Scientist: The target is the molybdopterin synthase catalytic subunit from Escherichia coli.

Target sequence: AETKIVVGPQPFSVGEEYPWLAERDEDGAVVTFTGKVRNHNLGDSVNALTLEHYPGMTEKALAEIVDEARNRWPLGRVTVIHRIGELWPGDEIVFVGVTSAHRSSAFEAGQFIMDYLKTRAPFWKREATPEGDRWVEARESDQQAAKRW

Starting minibinder: ELILTVILEVERAEDLEEFAERIEEEIDSEEGEILRERLEEEAREGALPFADSILVDKSFAEELEEKLYEIAREISKETGRKIRLRLFLQEPIY

Folding the sequences together gives this model.
């Protein structure tokens, strides 16, 4: 396939990912972006984060973003890799590679994919969101049955 | 700005569509409009799980969460069907 999407805990190597992107003679442009975990702490301490995701749905969301980019620009190969699990500041967390016959298409699509990935992919930090993790179920049905007694 | 990740699981795709209709009726915001559009798309495809993320203004985030939970409870009560809604509110990862 001309699109590679990987979501998982394994580190990736830009050097290992580049040859496949650069393989096509038809593509005069290769654009890559690597995102890293930033150190946002104000003190001296360094903290890890743990990312969770919804398996299956995360990959679907990334595929939809790439499909939209292909609808807007003529692209060759596209790689999107996003890590999950335990990550430390400085770790490479996301890689986007895009190729095209045209420089502008490769740059614009790469930016588009990153902009949508940052805001639309369903990732969350385990430690940062415990107060926001709540389930709503059909308990009203059970409560209404109980009220008949 | 914060990122709100929405995970919604329903028993029938029509419940996603109903969720979108309630958002349009009860949430007058750009965030609501974005969620409505995406939920309608997934409902047309017959999807049962919905998982997506949106940017949310920090001052509106708690209100949005509260409204979404209320909508889920209302639909579940009216239909007698199970609706599972998980919301995660956090700073952008990068």
């Amino acid at each position: 396939a001309e699109t590679k999407i990987v979501v998982g805990p394994q580190p990736f190597s830009v050097g290992e990912e580049y040859p496949w992107l650069a393989e096509r003679d038809e593509d005069g442009a290769v654009v890559t972006f690597t995102g890293k975990v930033r150190n946002h702490n104000l003190g001296d301490s360094v903290n890890a984060l743990t990312l969770e995701h919804y398996p299956g749905m995360t990959e679907k969301a990334l595929a939809e973003i790439v499909d939209e980019a292909r609808n807007r620009w003529p692209l060759g190969r596209v790689t999107v890799i996003h890590r999950i699990g335990e990550l430390w500041p400085g770790d490479e967390i996301v890689f986007v590679g895009v190729t095209s016959a045209h420089r502008s298409s490769a740059f614009e699509a790469g930016q588009f994919i990153m902009d949508y990935l940052k805001t639309r992919a369903p990732f969350w930090k385990r430690e940062a969101t415990p107060e926001g993790d709540r389930w709503v179920e059909a308990r009203e049905s059970d409560q209404q049955a109980a009220k008949r007694w | 700005e914060l990122i709100l990740t929405v995970i919604l699981e329903v028993e029938r795709a029509e419940d996603l569509e109903e969720f979108a209709e309630r958002i349009e009726e009860e949430i007058d915001s750009e965030e609501g409009e974005i969620l409505r559009e995406r939920l309608e798309e997934e409902a047309r495809e017959g999807a049962l799980p919905f998982a997506d993320s949106i940017l949310v203004d920090k001052s509106f985030a708690e209100e949005l969460e509260e409204k979404l939970y209320e909508i889920a409870r209302e639909i579940s009560k009216e239909t007698g069907r199970k609706i599972r809604l998980r919301l995660f509110l956090q700073e952008p990862i990068y």

Colleague: Nothing here is measured; structures and binding effects alike are a model's predictions.

Scientist: What about S53E with L55S? Binder S53 pairs backbones with target R120 and hydrogen-bonds to A121, while binder L55 rests on target T119.

Colleague: Predicted binding is reduced, so the starting design remains the baseline. No reliable pose emerges; glutamate may fit poorly so near the target's backbone.

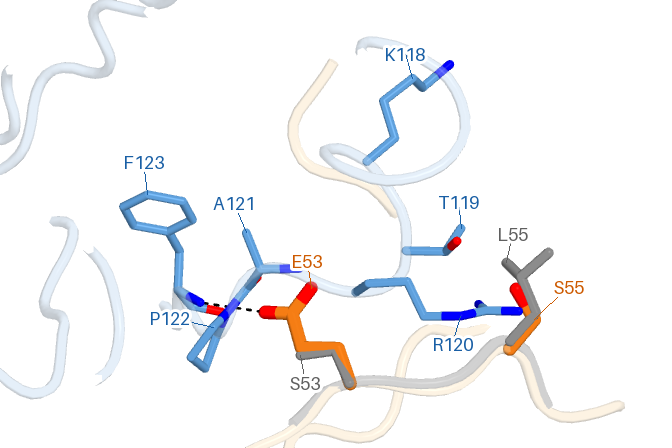
S53E and L55S near target T119, R120 and A121, with old side chains gray, new ones orange and target residues blue. In every panel, a dashed line is a polar contact in that particular model; the text follows the consensus of the predictions, so the two can differ.

Scientist: And D52S with I93L? Binder D52 grazes target R120 and P122, and the binder's loop residue I93 touches target L51.

Colleague: This is a better predicted binder and becomes the baseline. S52 still only grazes its neighbours, while L93 also reaches target K125. That packing may help, though neither mutation is isolated.

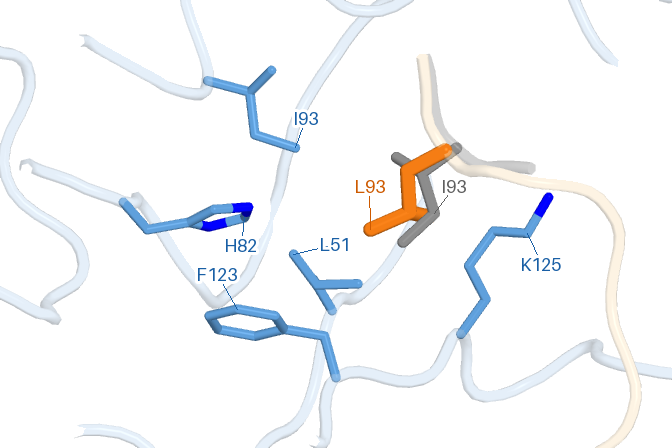
I93L beside target L51 and K125.

Scientist: What of the helix mutations L39I and E65M? L39 has no stable target contact, and E65 lies near target E131.

Colleague: Predicted binding is improved, and both carry forward. I39 stays off the interface, while M65 lies against target E131, plausibly replacing charge repulsion with packing.

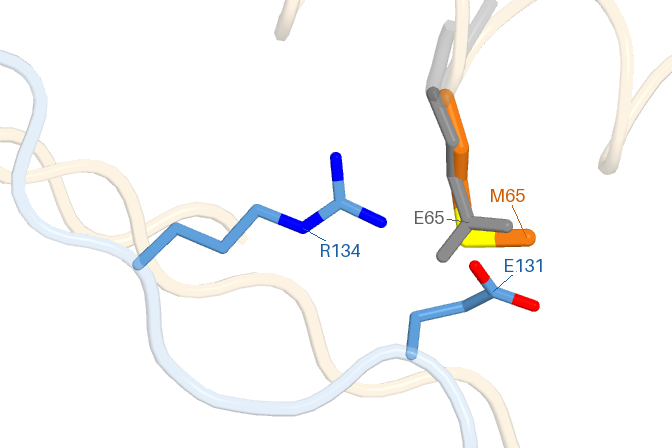
E65M near target E131 and R134.

Scientist: How about L55Q with I83L? L55 touches target T119, and loop residue I83 pairs backbones with target V136.

Colleague: Predicted binding is essentially unchanged, so neither is kept. In a shifted pose, Q55 still touches target T119 and L83's backbone bonds to target S141, perhaps an even trade.

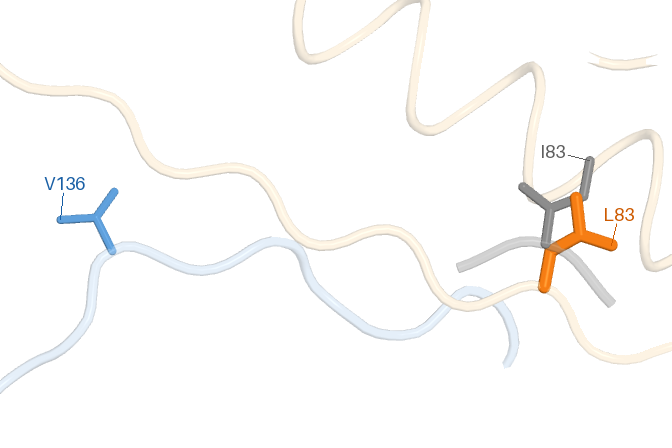
I83L beside target V136.

Scientist: And G80M with R84H? Loop residue G80 skims target A138; strand residue R84 lies on target W135 and forms a salt bridge with D133.

Colleague: The pair is predicted to be harmless, and the baseline stands. H84 keeps target W135 but loses the bridge, which M80's packing against target A138 and Q143 may offset.

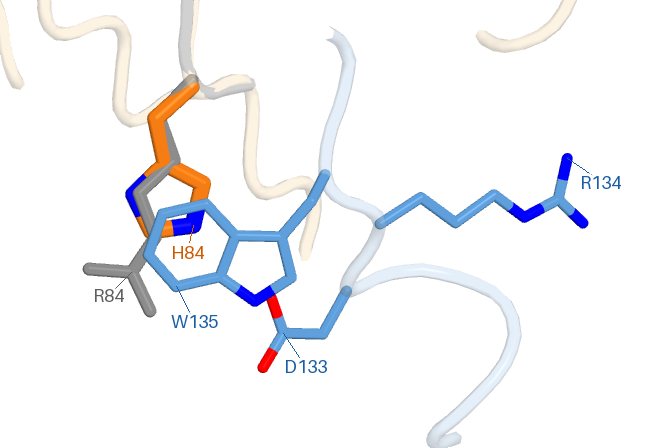
R84H near target D133 and W135.

Scientist: What about S53A, K77E and L93F? S53 bonds to target R120 and A121, K77 has no lasting contact, and L93 touches target L51 and K125.

Colleague: This mutant roughly matches the baseline in silico and is set aside. A53 keeps the backbone pairing without the bond to target A121, suggesting a small side chain can suffice. F93 adds target F123 and W124, and E77 brushes target A138.

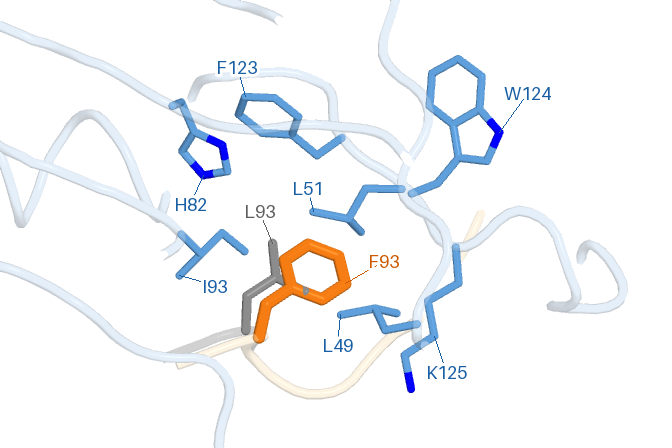
L93F among target L51, F123, W124 and K125.

Scientist: And S53W with K82L? S53 sits against target R120, and loop residue K82 against target W135 and E137.

Colleague: Predicted binding is greatly reduced, and the mutant cannot be placed with confidence. Tryptophan probably crowds the paired backbones, although K82L may contribute.

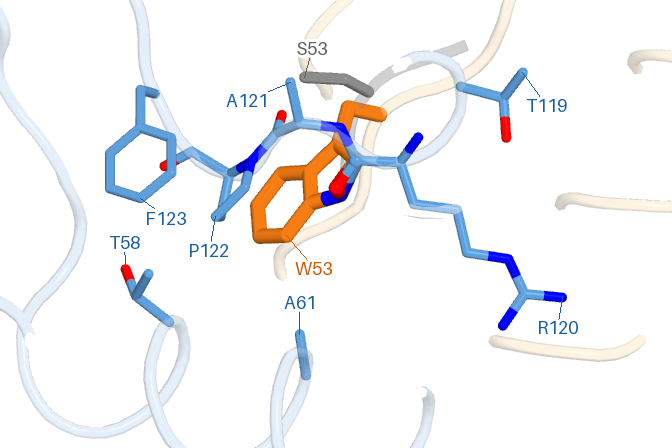
S53W near target R120, A121 and P122.

Scientist: What do S76H and K77N do in the third helix? S76 hydrogen-bonds to the backbone of target V136 and A138; K77 has no regular target partner.

Colleague: The mutant slightly underperforms in silico. The pose moves, with H76 meeting target R148 and W149, and N77 skimming that arginine. These contacts may not repay the loss of serine's bonds.

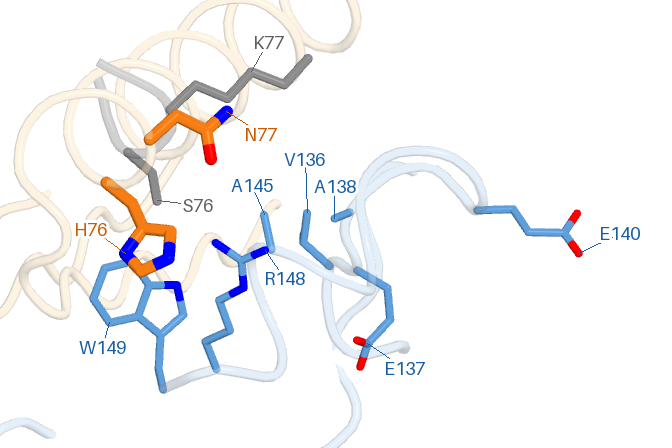
S76H and K77N near target V136, A138, R148 and W149.

Scientist: How about S52R with Q90V? In the baseline, both strand residues hydrogen-bond to target backbone, S52 at R120 and Q90 at F123 and K125.

Colleague: It is a slightly poorer predicted binder. R52 forms a salt bridge with target E64 but approaches the positive K60. V90 still touches target W124, yet its side chain cannot hydrogen-bond. Either drawback could be responsible.

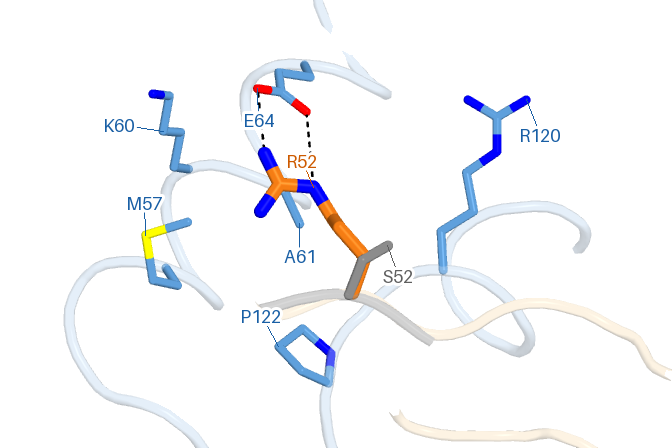
S52R near target K60, A61, E64 and R120.

Scientist: And L55P, S76Q and K82P? L55 touches target T119, S76 bonds to target V136 and A138, and K82 lies on target W135 and E137.

Colleague: Predicted binding is about the same, and the baseline stays. P55 only brushes target T119, but in a shifted pose Q76 bonds to target S141 and P82 meets target Q144, possibly compensating.

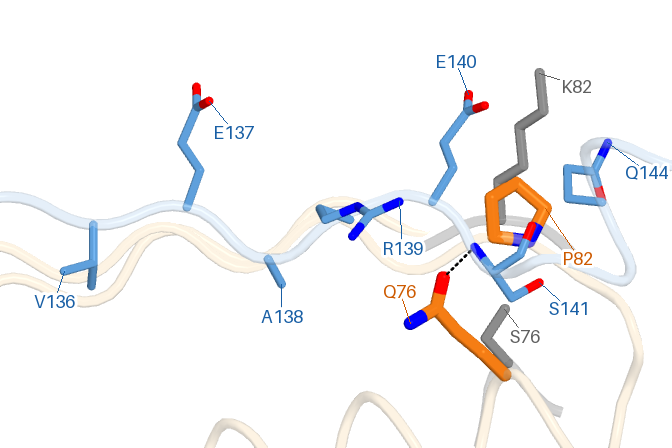
S76Q and K82P near target E137, S141 and Q144.

Scientist: What of P49W with A51M, in the second strand? Both original residues touch target Y54, and A51 also nestles against target M57 and P122.

Colleague: The pair is predicted to be very harmful. With no dependable pose, I can only infer that one or both larger side chains overfill this snug patch.

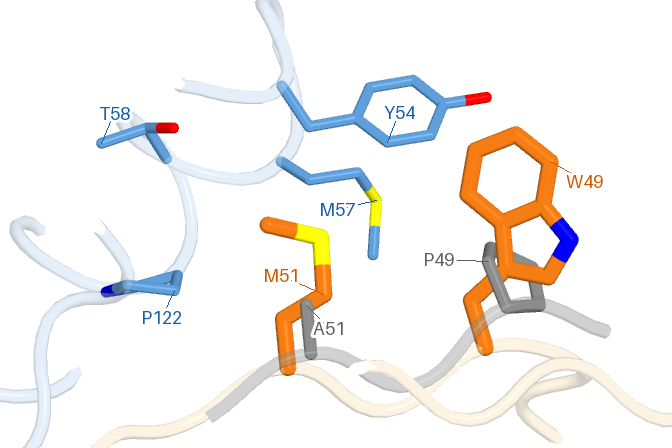
P49W and A51M beside target Y54, M57 and P122.

Scientist: And I3T, R81W and L85Y? I3 touches target T119, R81 grazes target A138, and L85 pairs backbones with target R134.

Colleague: This mutant underperforms in silico. T3 loses its contact, W81 bonds to target D142, and Y85 pairs with target A138 instead. The shift also separates binder I54's backbone from target T119, so the losses may outweigh the gains.

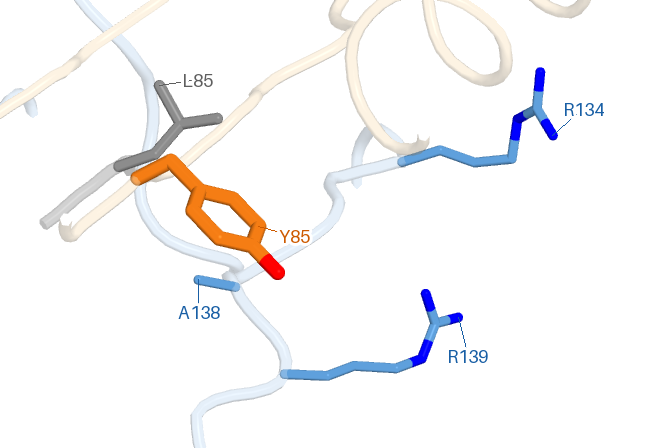
L85Y near target R134, A138 and R139.

Scientist: What about A72F with R84F? Helix residue A72 skims target V136, while R84 engages target D133 and W135.

Colleague: Predicted binding hardly changes, so neither is adopted. The binder resettles with F72 on target A138 and F84 on target E137, suggesting this stretch accepts alternative packing.

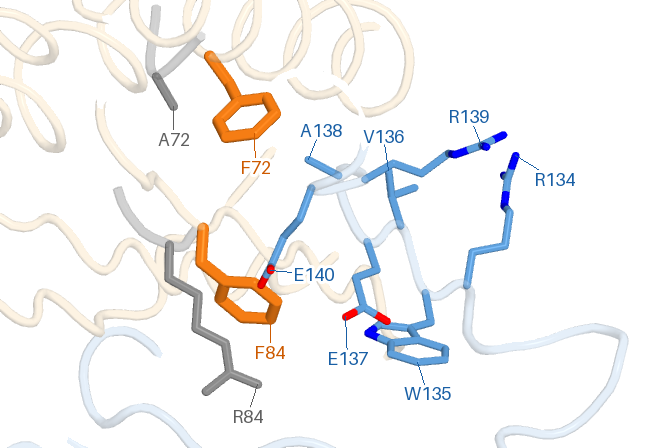
A72F and R84F near target W135, V136, E137 and A138.

Scientist: And S76Q, K77R and I83V? S76 and I83 both bond to the backbone of target V136, while K77 lacks a stable contact.

Colleague: They are predicted to be harmless, leaving the baseline in place. The pose shifts and none of the three holds a target contact, so those bonds seem dispensable.

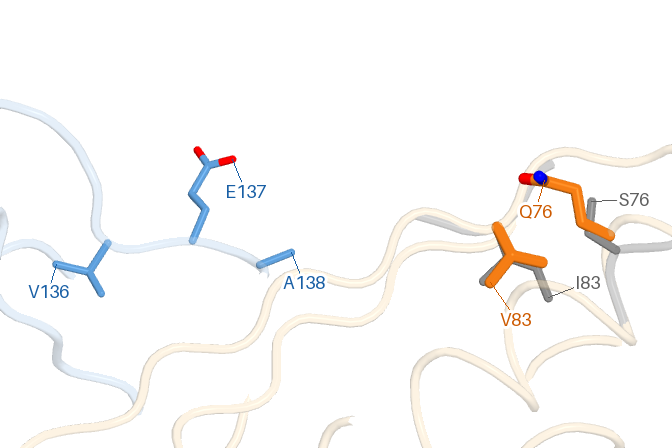
S76Q and I83V near target V136, E137 and A138.

Scientist: How do R38E and M65K fare? Helix residue R38 lies against the similarly charged target R120, and M65 against target E131.

Colleague: Predicted binding is practically unchanged, and neither is kept. E38 gains a salt bridge with target R120, but the pose moves and K65 loses contact. The effects may cancel.

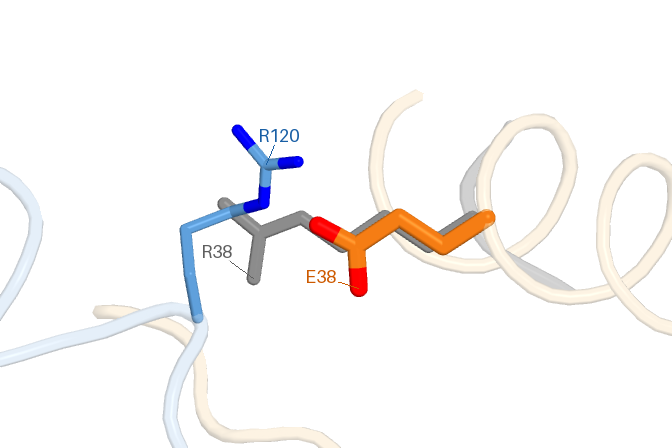
R38E beside target R120.

Scientist: What if M65K comes with R73W and I83F? M65 touches target E131, while R73 and the backbone of I83 meet target V136.

Colleague: That is a poorer predicted binder, although K65 forms a salt bridge with target E131 and the other two keep their partner. These contacts don't explain it; distant losses, such as binder T5 leaving target W124, might.

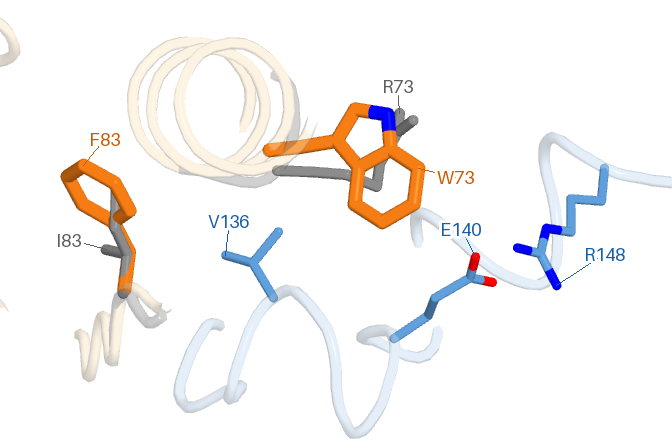
R73W and I83F near target V136, E140 and R148.

Scientist: And P49A, S76Q and Q90N? P49 touches target Y54, S76 bonds to target V136 and A138, and Q90 to target F123 and K125.

Colleague: This mutant outperforms the baseline in silico and replaces it. In the shifted pose, A49 and Q76 make only glancing contact, while N90 keeps the bond to target K125 and now rests against it. Since S76Q also appears in two neutral mutants, the shorter residues at 49 or 90 may be what helps, but neither is isolated.

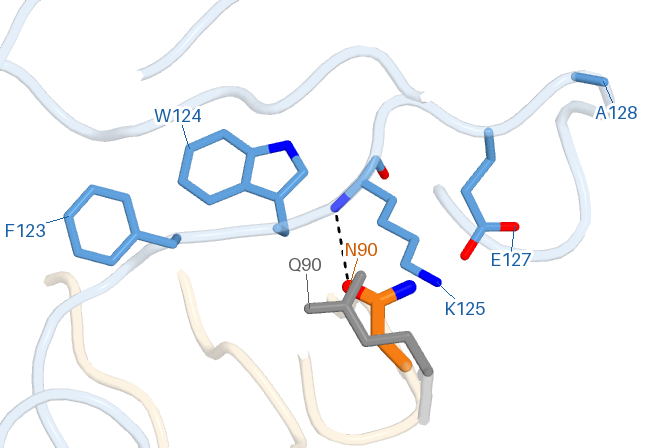
Q90N beside target F123, W124 and K125.

Scientist: What about K58E, E62N and I75L? All sit in the third helix, without stable target contacts.

Colleague: Predicted binding stays about level, so the baseline holds. The pose shifts, but the new residues also remain off the interface, which probably explains it.

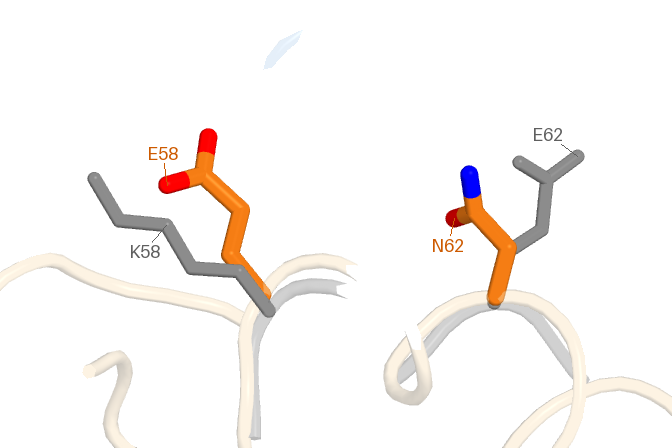
K58E and E62N, with no target residue near enough to draw.

Scientist: Which design is best overall?

Colleague: The one carrying L39I, P49A, D52S, E65M, S76Q, Q90N and I93L. It is a far better predicted binder than the start, with moderate confidence in its modelled interface.

Its sequence: ELILTVILEVERAEDLEEFAERIEEEIDSEEGEILRERIEEEAREGALAFASSILVDKSFAEELMEKLYEIAREIQKETGRKIRLRLFLNEPLY

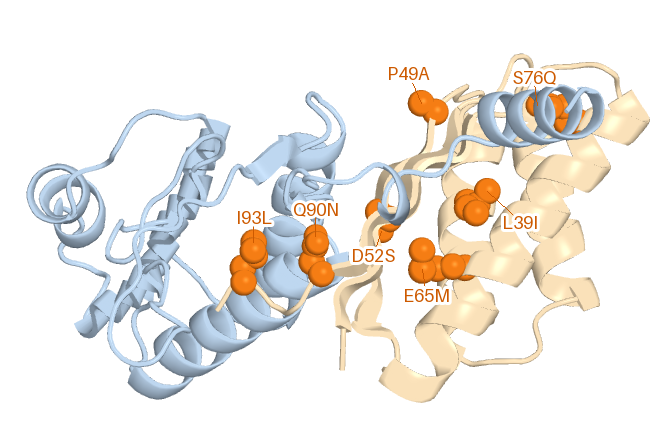
The final complex, with the target pale blue, the binder pale orange and mutated side chains as orange spheres.

Scientist: So what does this target want from a binder?

Colleague: The predictions favor small residues along the binder's second strand: alanine at 49 and 51 beside target Y54 and M57, and serine at 52 and 53, bonding to target backbone at R120 and A121. They also favor a hydrogen-bonding amide at 90 and a hydrophobic residue such as leucine at 93, both against target K125.

Binder T5, I7 and F88 gather around target W124, and binder Y94 bonds to target H82 amid the target's I93, V94, M114 and L117. These look like anchors, though no mutant tests them.

The predictions argue against bulk at binder 49, 51 and 53, and perhaps against an acid at 53 or 65, though all of this comes from combined mutations. Extra contacts with the target from V136 onward bring no clear predicted gain, and neither does a new salt bridge when other contacts slip.